The target is a DUF86 domain-containing protein from Micrococcales, or possibly one domain of it.

Target sequence: MPSNQDRTERWLFDLAVNLDHAAELVGRGHAAYDTDLALRLAFEALCNRVGDLAKRLIAADESRFAHPIWRQAARNRDFGVHYYDRVDEQALWVTVAVSFPELRLHLEE

Starting binder sequence: SKLKKLKDFLKKQLEAIKDLAKESEAAAKIFLKFFNALQAVEELEEKIEKGEIDEEEIEESYEKLKKAAKPIAKEAEALKKALQ

Co-folded model of the target and the binder:
Amino acid sequence: MPSNQDRTERWLFDLAVNLDHAAELVGRGHAAYDTDLALRLAFEALCNRVGDLAKRLIAADESRFAHPIWRQAARNRDFGVHYYDRVDEQALWVTVAVSFPELRLHLEE
Amino acid sequence: SKLKKLKDFLKKQLEAIKDLAKESEAAAKIFLKFFNALQAVEELEEKIEKGEIDEEEIEESYEKLKKAAKPIAKEAEALKKALQ
């Protein structure tokens, strides 16, 4: 029977995989992102998955995932639910291109 | 309300730096800081709507968010001057 620690390690592995995929997509450049709807939808899906994983990790072990970056990441679960009609493609780009590499570094802690 | 004014301020800041953030890594990092602050304001609004937070906690959270936003705004102004 998988322990809570086993599930946490699985979620961290899944998170790393998604962050690495995001880095590959960012590497295509902002110009590709601006002109390719499929790429923008992929970024949204990645934000949702990363946010959901971060939320699960925090719920499983609040002290381990206490650094504010985890709660910041968890907020990304709701991309695509537009509280503002103006959640724009730039917020999505910056989240994936700037925030995700920072989060990736916190996996090594 | 004070919280609505802070929310509107953050939205204006995001719009003002949005195009620069496409071209400048420094501007993109500032954009992210404003966006994170806006998300925190939205989280506080949700707690208020759900009745999950009392008046003292609301005031403390508001003051922390307001205090955090000031240095971001100063950083944004300095960057805009440097790029003129």

All structures and effects described here are computed predictions, not measurements, and real binding may differ.

## Mutant 1: E43Q/E45L

E43Q/E45L is predicted to impair binding. In the parent, here the starting design, E43 on helix 2 forms a salt bridge with the target's R75, while E45 has no lasting contact. The mutant cannot be placed reliably on the target. Glutamine keeps roughly the shape of glutamate but lacks its charge, a plausible cost, although E45L may also contribute.

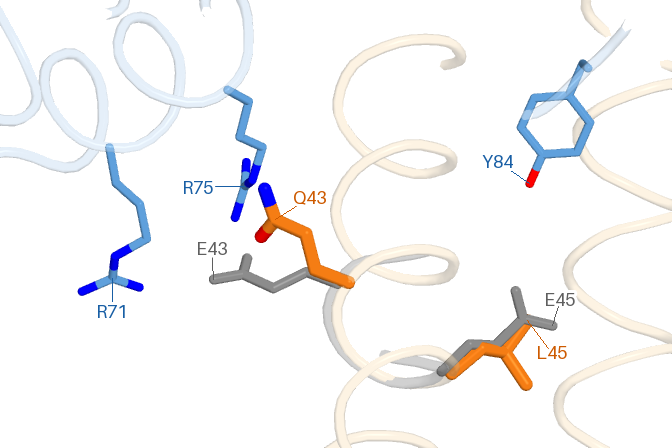
E43Q/E45L overlaid on the parent's pose, with old side chains in gray, new ones in orange and the target's R71, R75 and Y84 in blue. Only one of the repeated predictions is pictured each time, with dashes for its possible hydrogen bonds; the description keeps to bonds found in a majority of the models.

## Mutant 2: L32A/E75K

The L32A/E75K mutant is expected to be a weaker binder. The parent's L32, on helix 2, rests against the target's V94, V98 and S99, whereas its E75, on helix 3, makes no persistent contact. No dependable binding pose emerges, so the effect of shortening the leucine cannot be separated from that of reversing the charge.

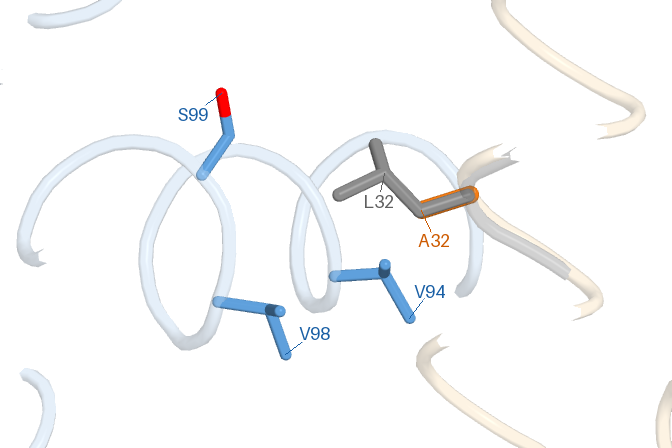
L32A overlaid on the parent's pose, beside the target's V94, V98 and S99.

## Mutant 3: K11F/L38Y/Q39Y

Together, K11F/L38Y/Q39Y are predicted to diminish binding. Of these binder residues, only Q39 steadily touches the target in the parent, lying against R75. The mutant's placement is uncertain. The new aromatic rings might crowd the interface or disturb the binder's helices, but no single change can be blamed.

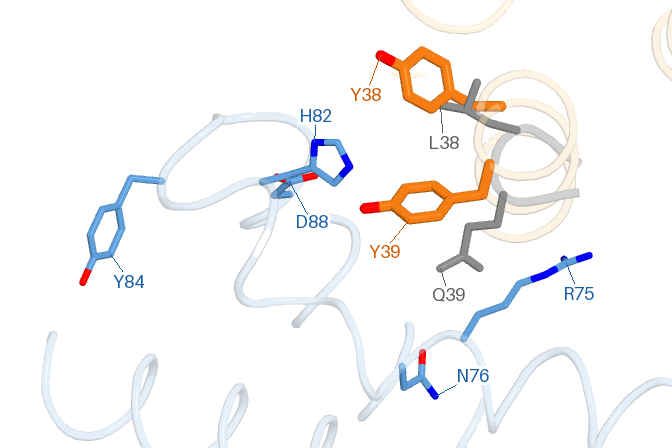
Q39Y and L38Y with the target's R75, N76, H82, Y84 and D88.

## Mutant 4: L32G/Q39L

With L32G/Q39L, the binder is predicted to bind more weakly. Glycine removes the side chain that meets the target's V94, V98 and S99, and leucine replaces the polar amide beside its R75. The model settles on no reliable arrangement. Glycine tends to destabilize helices, so a less stable helix 2 is one possible cause.

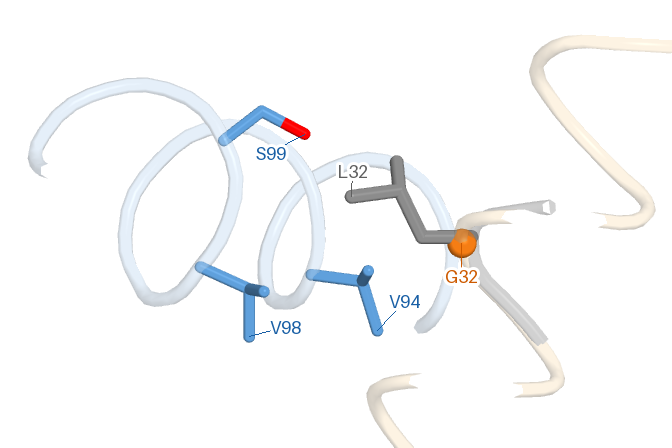
L32G beside the target's V94, V98 and S99.

## Mutant 5: F31T/E46N

F31T/E46N is predicted to be harmful. The parent's F31, on helix 2, covers the target's Q90, A91 and V94, while E46 has no regular partner. The mutant has no trustworthy pose. A small, polar threonine is probably a poor substitute for a ring on this largely nonpolar patch, though it is not tested alone.

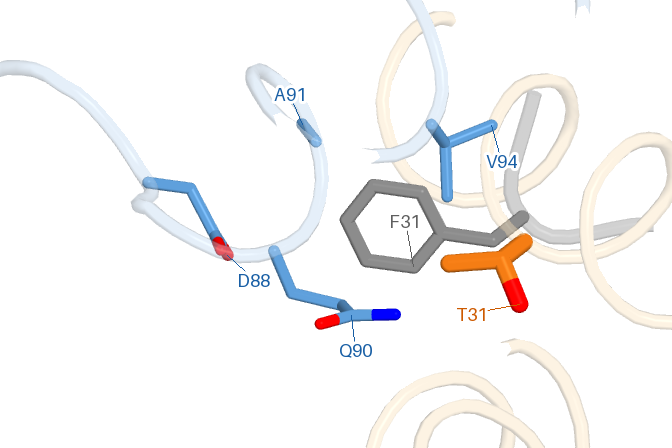
F31T with the target's D88, Q90, A91 and V94.

## Mutant 6: F35W

F35W is predicted to boost binding greatly. Like the phenylalanine before it, this helix 2 tryptophan nestles against the target's F79 and A91. The new contacts appear on helix 1, where the binder's K18 meets the target's R86 and V87, and its D19 forms a salt bridge with R86. The larger ring may fill its site better and seat the binder so that both helices engage. This mutant becomes the parent.

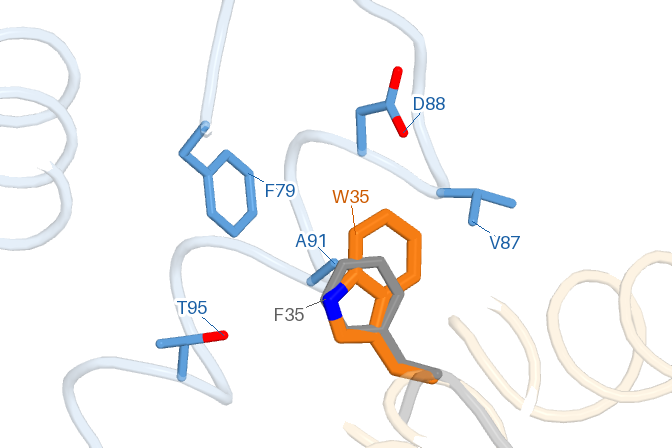
F35W among the target's F79, V87, D88, A91 and T95.

## Mutant 7: K11R/K18V

K11R/K18V, on helix 1, is predicted to improve binding. R11 makes a salt bridge with the target's D85, where lysine had no steady partner. V18 keeps the lysine's contacts with the target's R86 and Q90, though not V87, and removes a positive charge from beside R86.

Elsewhere, the binder's A21 gains a backbone hydrogen bond to the target's Q90, and F31 and W35 reach the target's V87, while K22 leaves its H30. Better charge matching may explain the gain, but neither change is isolated. Both are carried forward.

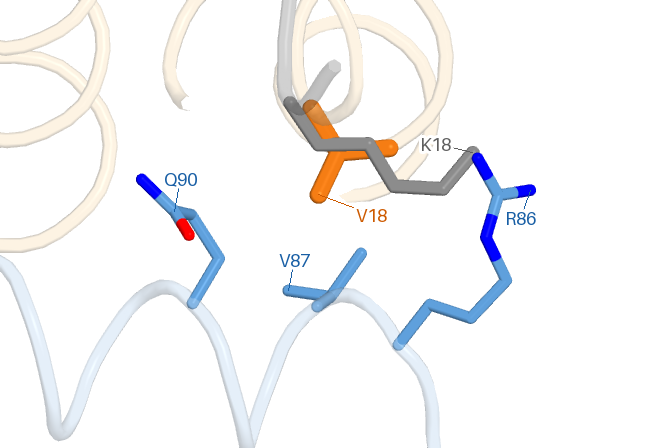
K18V beside the target's R86, V87 and Q90.

## Mutant 8: E43F

E43F is expected to give a weaker binder. In the current parent, E43 forms salt bridges with the target's R71 and R75. Phenylalanine still leans on R75 but cannot pair with its charge, and the binder's Q39 also loses touch with that arginine. This single change suggests that the site rewards a carboxylate more than nonpolar bulk.

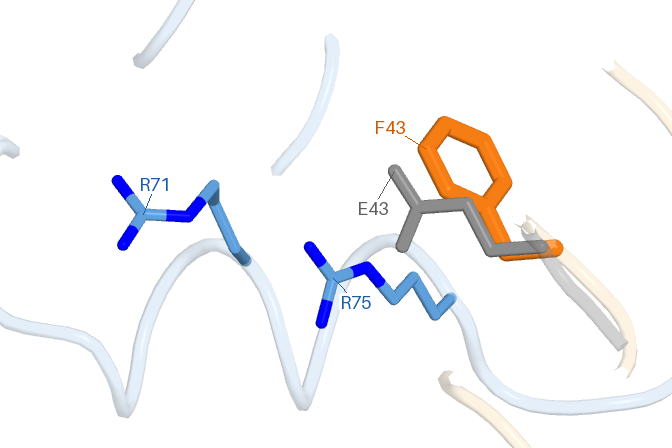
E43F facing the target's R71 and R75.

## Mutant 9: V18Y

V18Y is predicted to impair binding severely. Tyrosine touches the same target residues as valine, R86 and Q90, but its neighbors rearrange. The salt bridge to R86 passes from the binder's D19 to E15, and A21 loses both its packing and its backbone hydrogen bond with Q90. The ring seems too large to let helix 1 lie close.

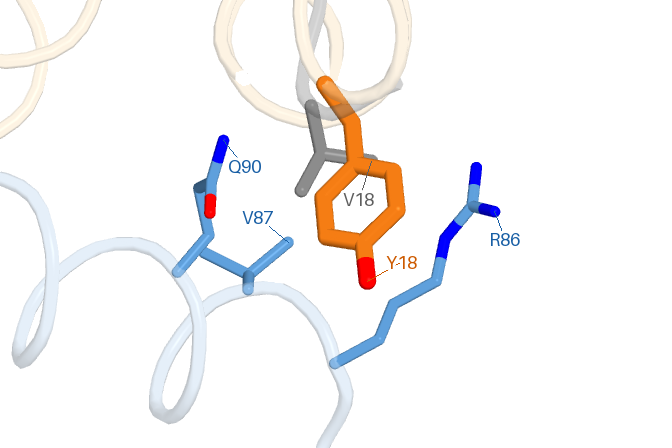
V18Y with the target's R86, V87 and Q90.

## Mutant 10: R11K/E15D

The R11K/E15D mutant is predicted to bind more weakly. Lysine does not maintain the arginine's salt bridge with the target's D85. Aspartate only grazes the target's R86 and V87, whereas glutamate rested against V87. Both changes preserve charge, so reach and shape probably matter along this part of helix 1.

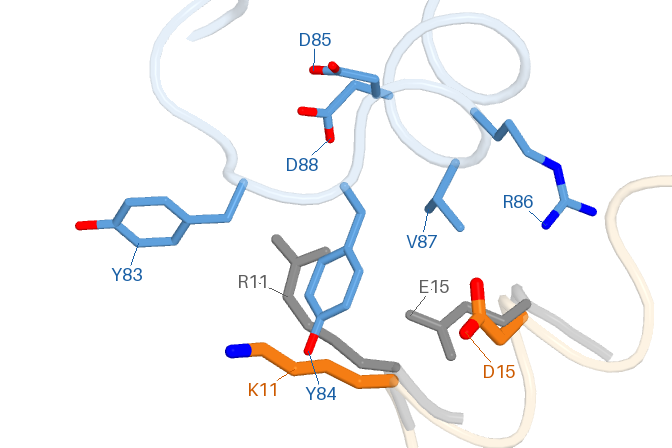
R11K and E15D along the target's Y83, Y84, D85, R86, V87 and D88.

## Mutant 11: Q39I/E43D

Q39I/E43D is predicted to diminish binding. Both new side chains still touch the target's R75, and the binder's K22 returns to the target's H30, but the salt bridges from position 43 to R71 and R75 disappear. Aspartate has the same charge as glutamate and may simply be too short. The isoleucine's share is unknown.

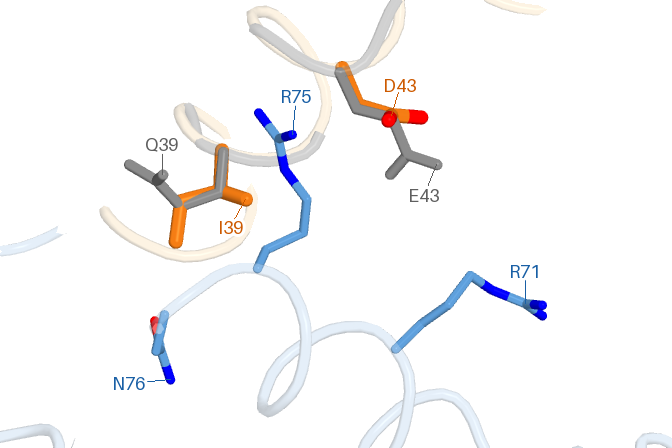
E43D and Q39I near the target's R71, R75 and N76.

## Mutant 12: V18S/W35F

V18S/W35F is expected to make a much weaker binder. Serine only brushes the target's Q90, where valine packed against both R86 and Q90. F35 keeps the target's F79 and A91 but lets go of V87, as does the binder's F31. A21 loses its hold on Q90, although K22 regains the target's H30. The result fits the earlier predicted benefit of tryptophan, but lost packing at position 18 may add to it.

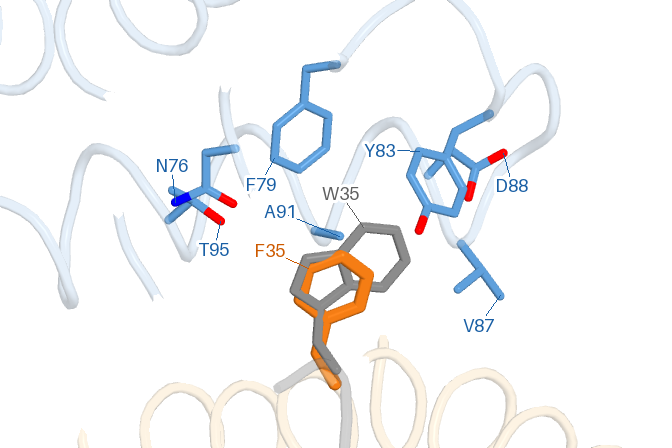
W35F among the target's N76, F79, Y83, V87, D88, A91 and T95.

## Mutant 13: V18R/F31L/E46K

V18R/F31L/E46K is predicted to be very harmful, and the mutant has no reliable pose. Arginine puts a long, positive side chain where valine met the target's R86 and Q90. Leucine replaces the ring that spanned the target's V87, Q90, A91 and V94. Repulsion and poorer packing are both plausible causes, and the charge reversal at the binder's position 46 may matter despite its lack of steady contact.

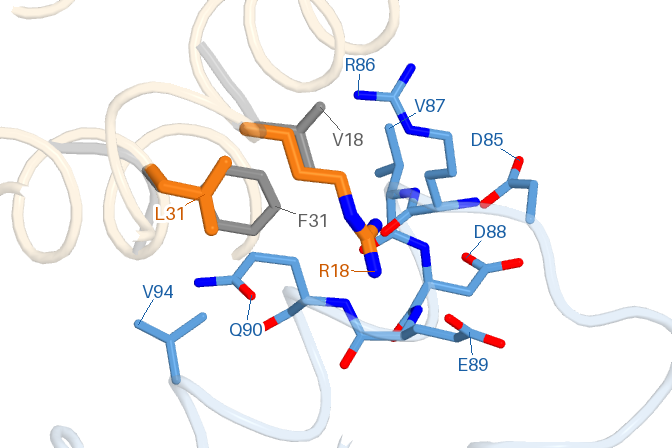
F31L and V18R overlaid on the parent's pose, with the target's D85, R86, V87, D88, E89, Q90 and V94.

## Mutant 14: L14F/E43M

With L14F/E43M, the binder is predicted to bind far more weakly. In the parent, L14 on helix 1 lies against the target's V87, and E43 pairs with its R71 and R75. The mutant's position on the target is uncertain. Methionine cannot form salt bridges, and phenylalanine may be too bulky for the leucine's place.

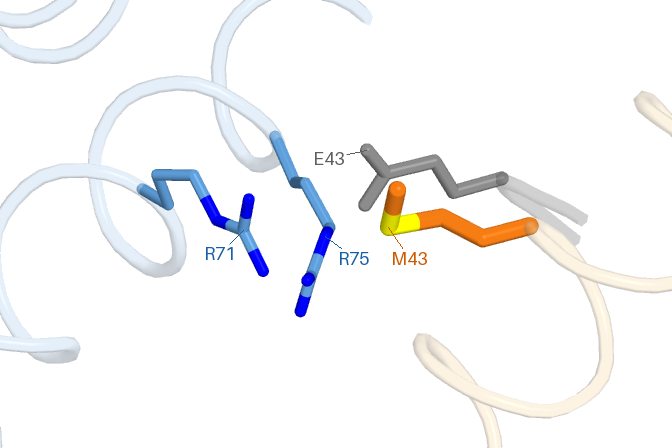
E43M facing the target's R71 and R75.

## Mutant 15: A21S/Q39N

A21S/Q39N is predicted to be helpful. Serine keeps the backbone hydrogen bond to the target's Q90 and adds one through its hydroxyl, in place of alanine's simple packing. The binder's K22 also comes to rest on Q90. Asparagine only skims the target's R75 and N76, where glutamine lay against R75. The added hydrogen bond is an appealing explanation, though the changes are not separated. Both pass into the new parent.

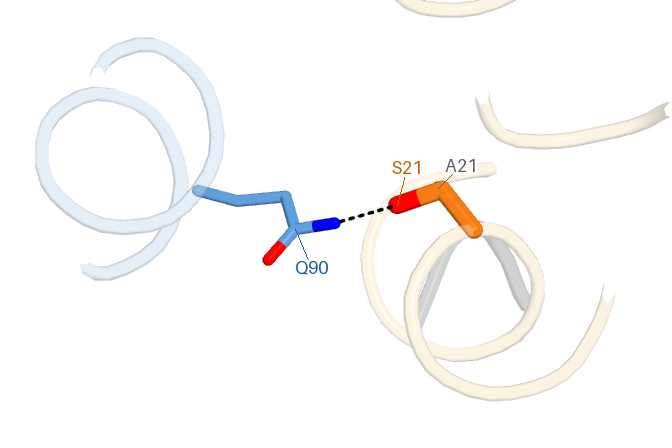
A21S beside the target's Q90.

## Mutant 16: L14P/A28E

L14P/A28E is predicted to impair binding. On helix 2, glutamate hydrogen-bonds to the target's W93 and packs against V94 and V98, which alanine hardly reached. Proline, however, keeps little of the leucine's contact with the target's V87. The binder also loses the backbone hydrogen bond from S21 to Q90 and the hydrogen bond from N36 to the target's Q72. Proline may distort helix 1 enough to outweigh any gain from glutamate.

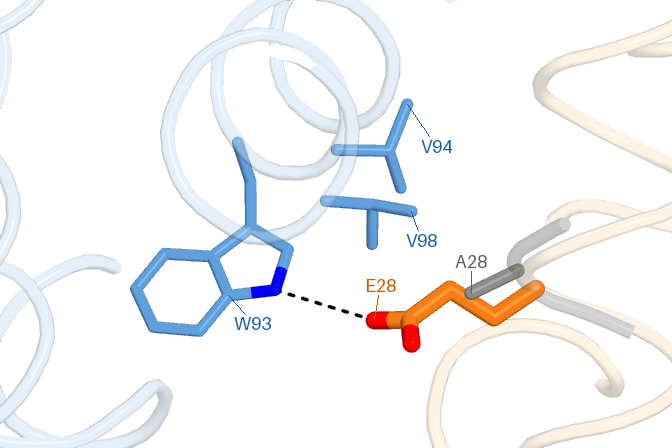
A28E with the target's W93, V94 and V98.

## Mutant 17: K22Y/L32Y

The K22Y/L32Y mutant is expected to be a weaker binder. Y22 keeps the lysine's contacts with the target's H30 and Q90 while removing a like charge near R86. Y32 retains the target's V94 and S99, trades V98 for T95, and hydrogen-bonds to S99. These look like local gains, but the binder's E15 slips off the target's V87 and N36 loses its hydrogen bond to Q72. The added bulk may shift the binder as a whole.

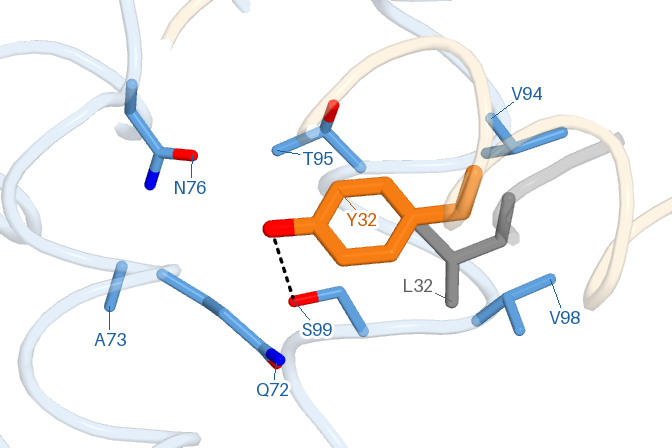
L32Y among the target's Q72, A73, N76, V94, T95, V98 and S99.

## Mutant 18: L32A/I48H/I58T

L32A/I48H/I58T is predicted to bind more tightly. Alanine makes only faint contact with the target's V94, V98 and S99, where leucine was packed, yet the binder's W35 gains a hydrogen bond to the target's N76. Positions 48 and 58, on helices 2 and 3, have no steady target contact before or after.

A smaller residue at 32 might let the tryptophan settle differently, but the contacts do not establish the cause. L32A also appeared in mutant 2, with a different companion change and parent and the opposite outcome, so its value may depend on context. All three changes are kept.

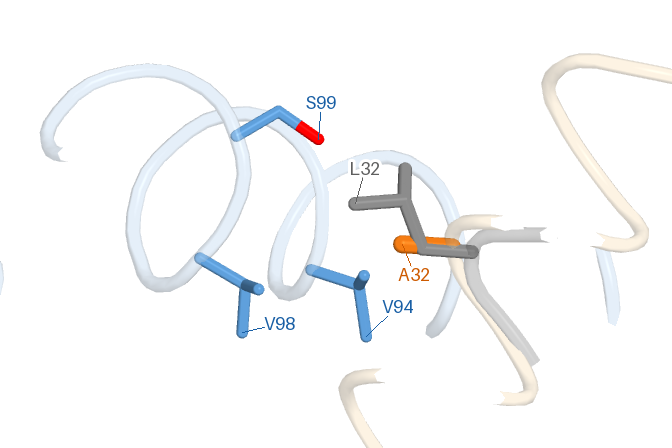
L32A beside the target's V94, V98 and S99.

## The resulting design

Mutant 18 is the best design overall and is expected to be a much stronger binder than the start, with a confidently modelled interface. It carries K11R/K18V/A21S/L32A/F35W/Q39N/I48H/I58T.

Final binder sequence: SKLKKLKDFLRKQLEAIVDLSKESEAAAKIFAKFWNALNAVEELEEKHEKGEIDEEETEESYEKLKKAAKPIAKEAEALKKALQ

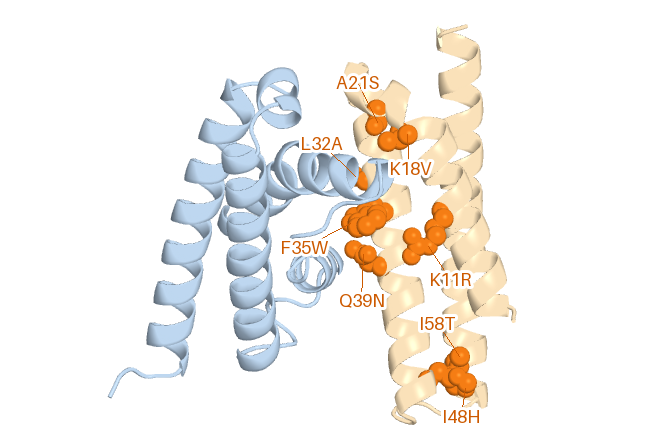
The whole final complex, with the target in pale blue, the binder in pale orange and the side chains that differ from the start as orange spheres.

## What the target wants

The predictions favor an aromatic core on the binder's helix 2. Tryptophan at 35 has the clearest support, packing against the target's F79 and A91 and hydrogen-bonding to its N76. Phenylalanine at 31 covers the target's Q90, A91 and V94. Further along, the binder's N36 and N39 offer amides to the target's Q72 and N76. Position 43 favors glutamate, with the charge and length to pair with the target's R75; every mutant that replaces it is predicted to bind more weakly.

On helix 1, the predictions favor a close fit against the target's R86, V87 and Q90. Leucine at 14 and glutamate at 15 meet V87, a compact valine at 18 lies against R86 and Q90, aspartate at 19 pairs with R86, and serine at 21 hydrogen-bonds to Q90. The binder's K22 also rests on the target's H30 and Q90. Arginine at 11 can reach the target's D85, although that bridge is not a steady feature of the final model.

The predictions argue against a bulky residue at 18 and the loss of glutamate at 43. Less directly, since these changes come with others, they disfavor smaller side chains at 31 or 35, proline at 14, and glycine or tyrosine at 32. A new local contact is of little apparent value when it displaces the contacts that hold both helices against the target.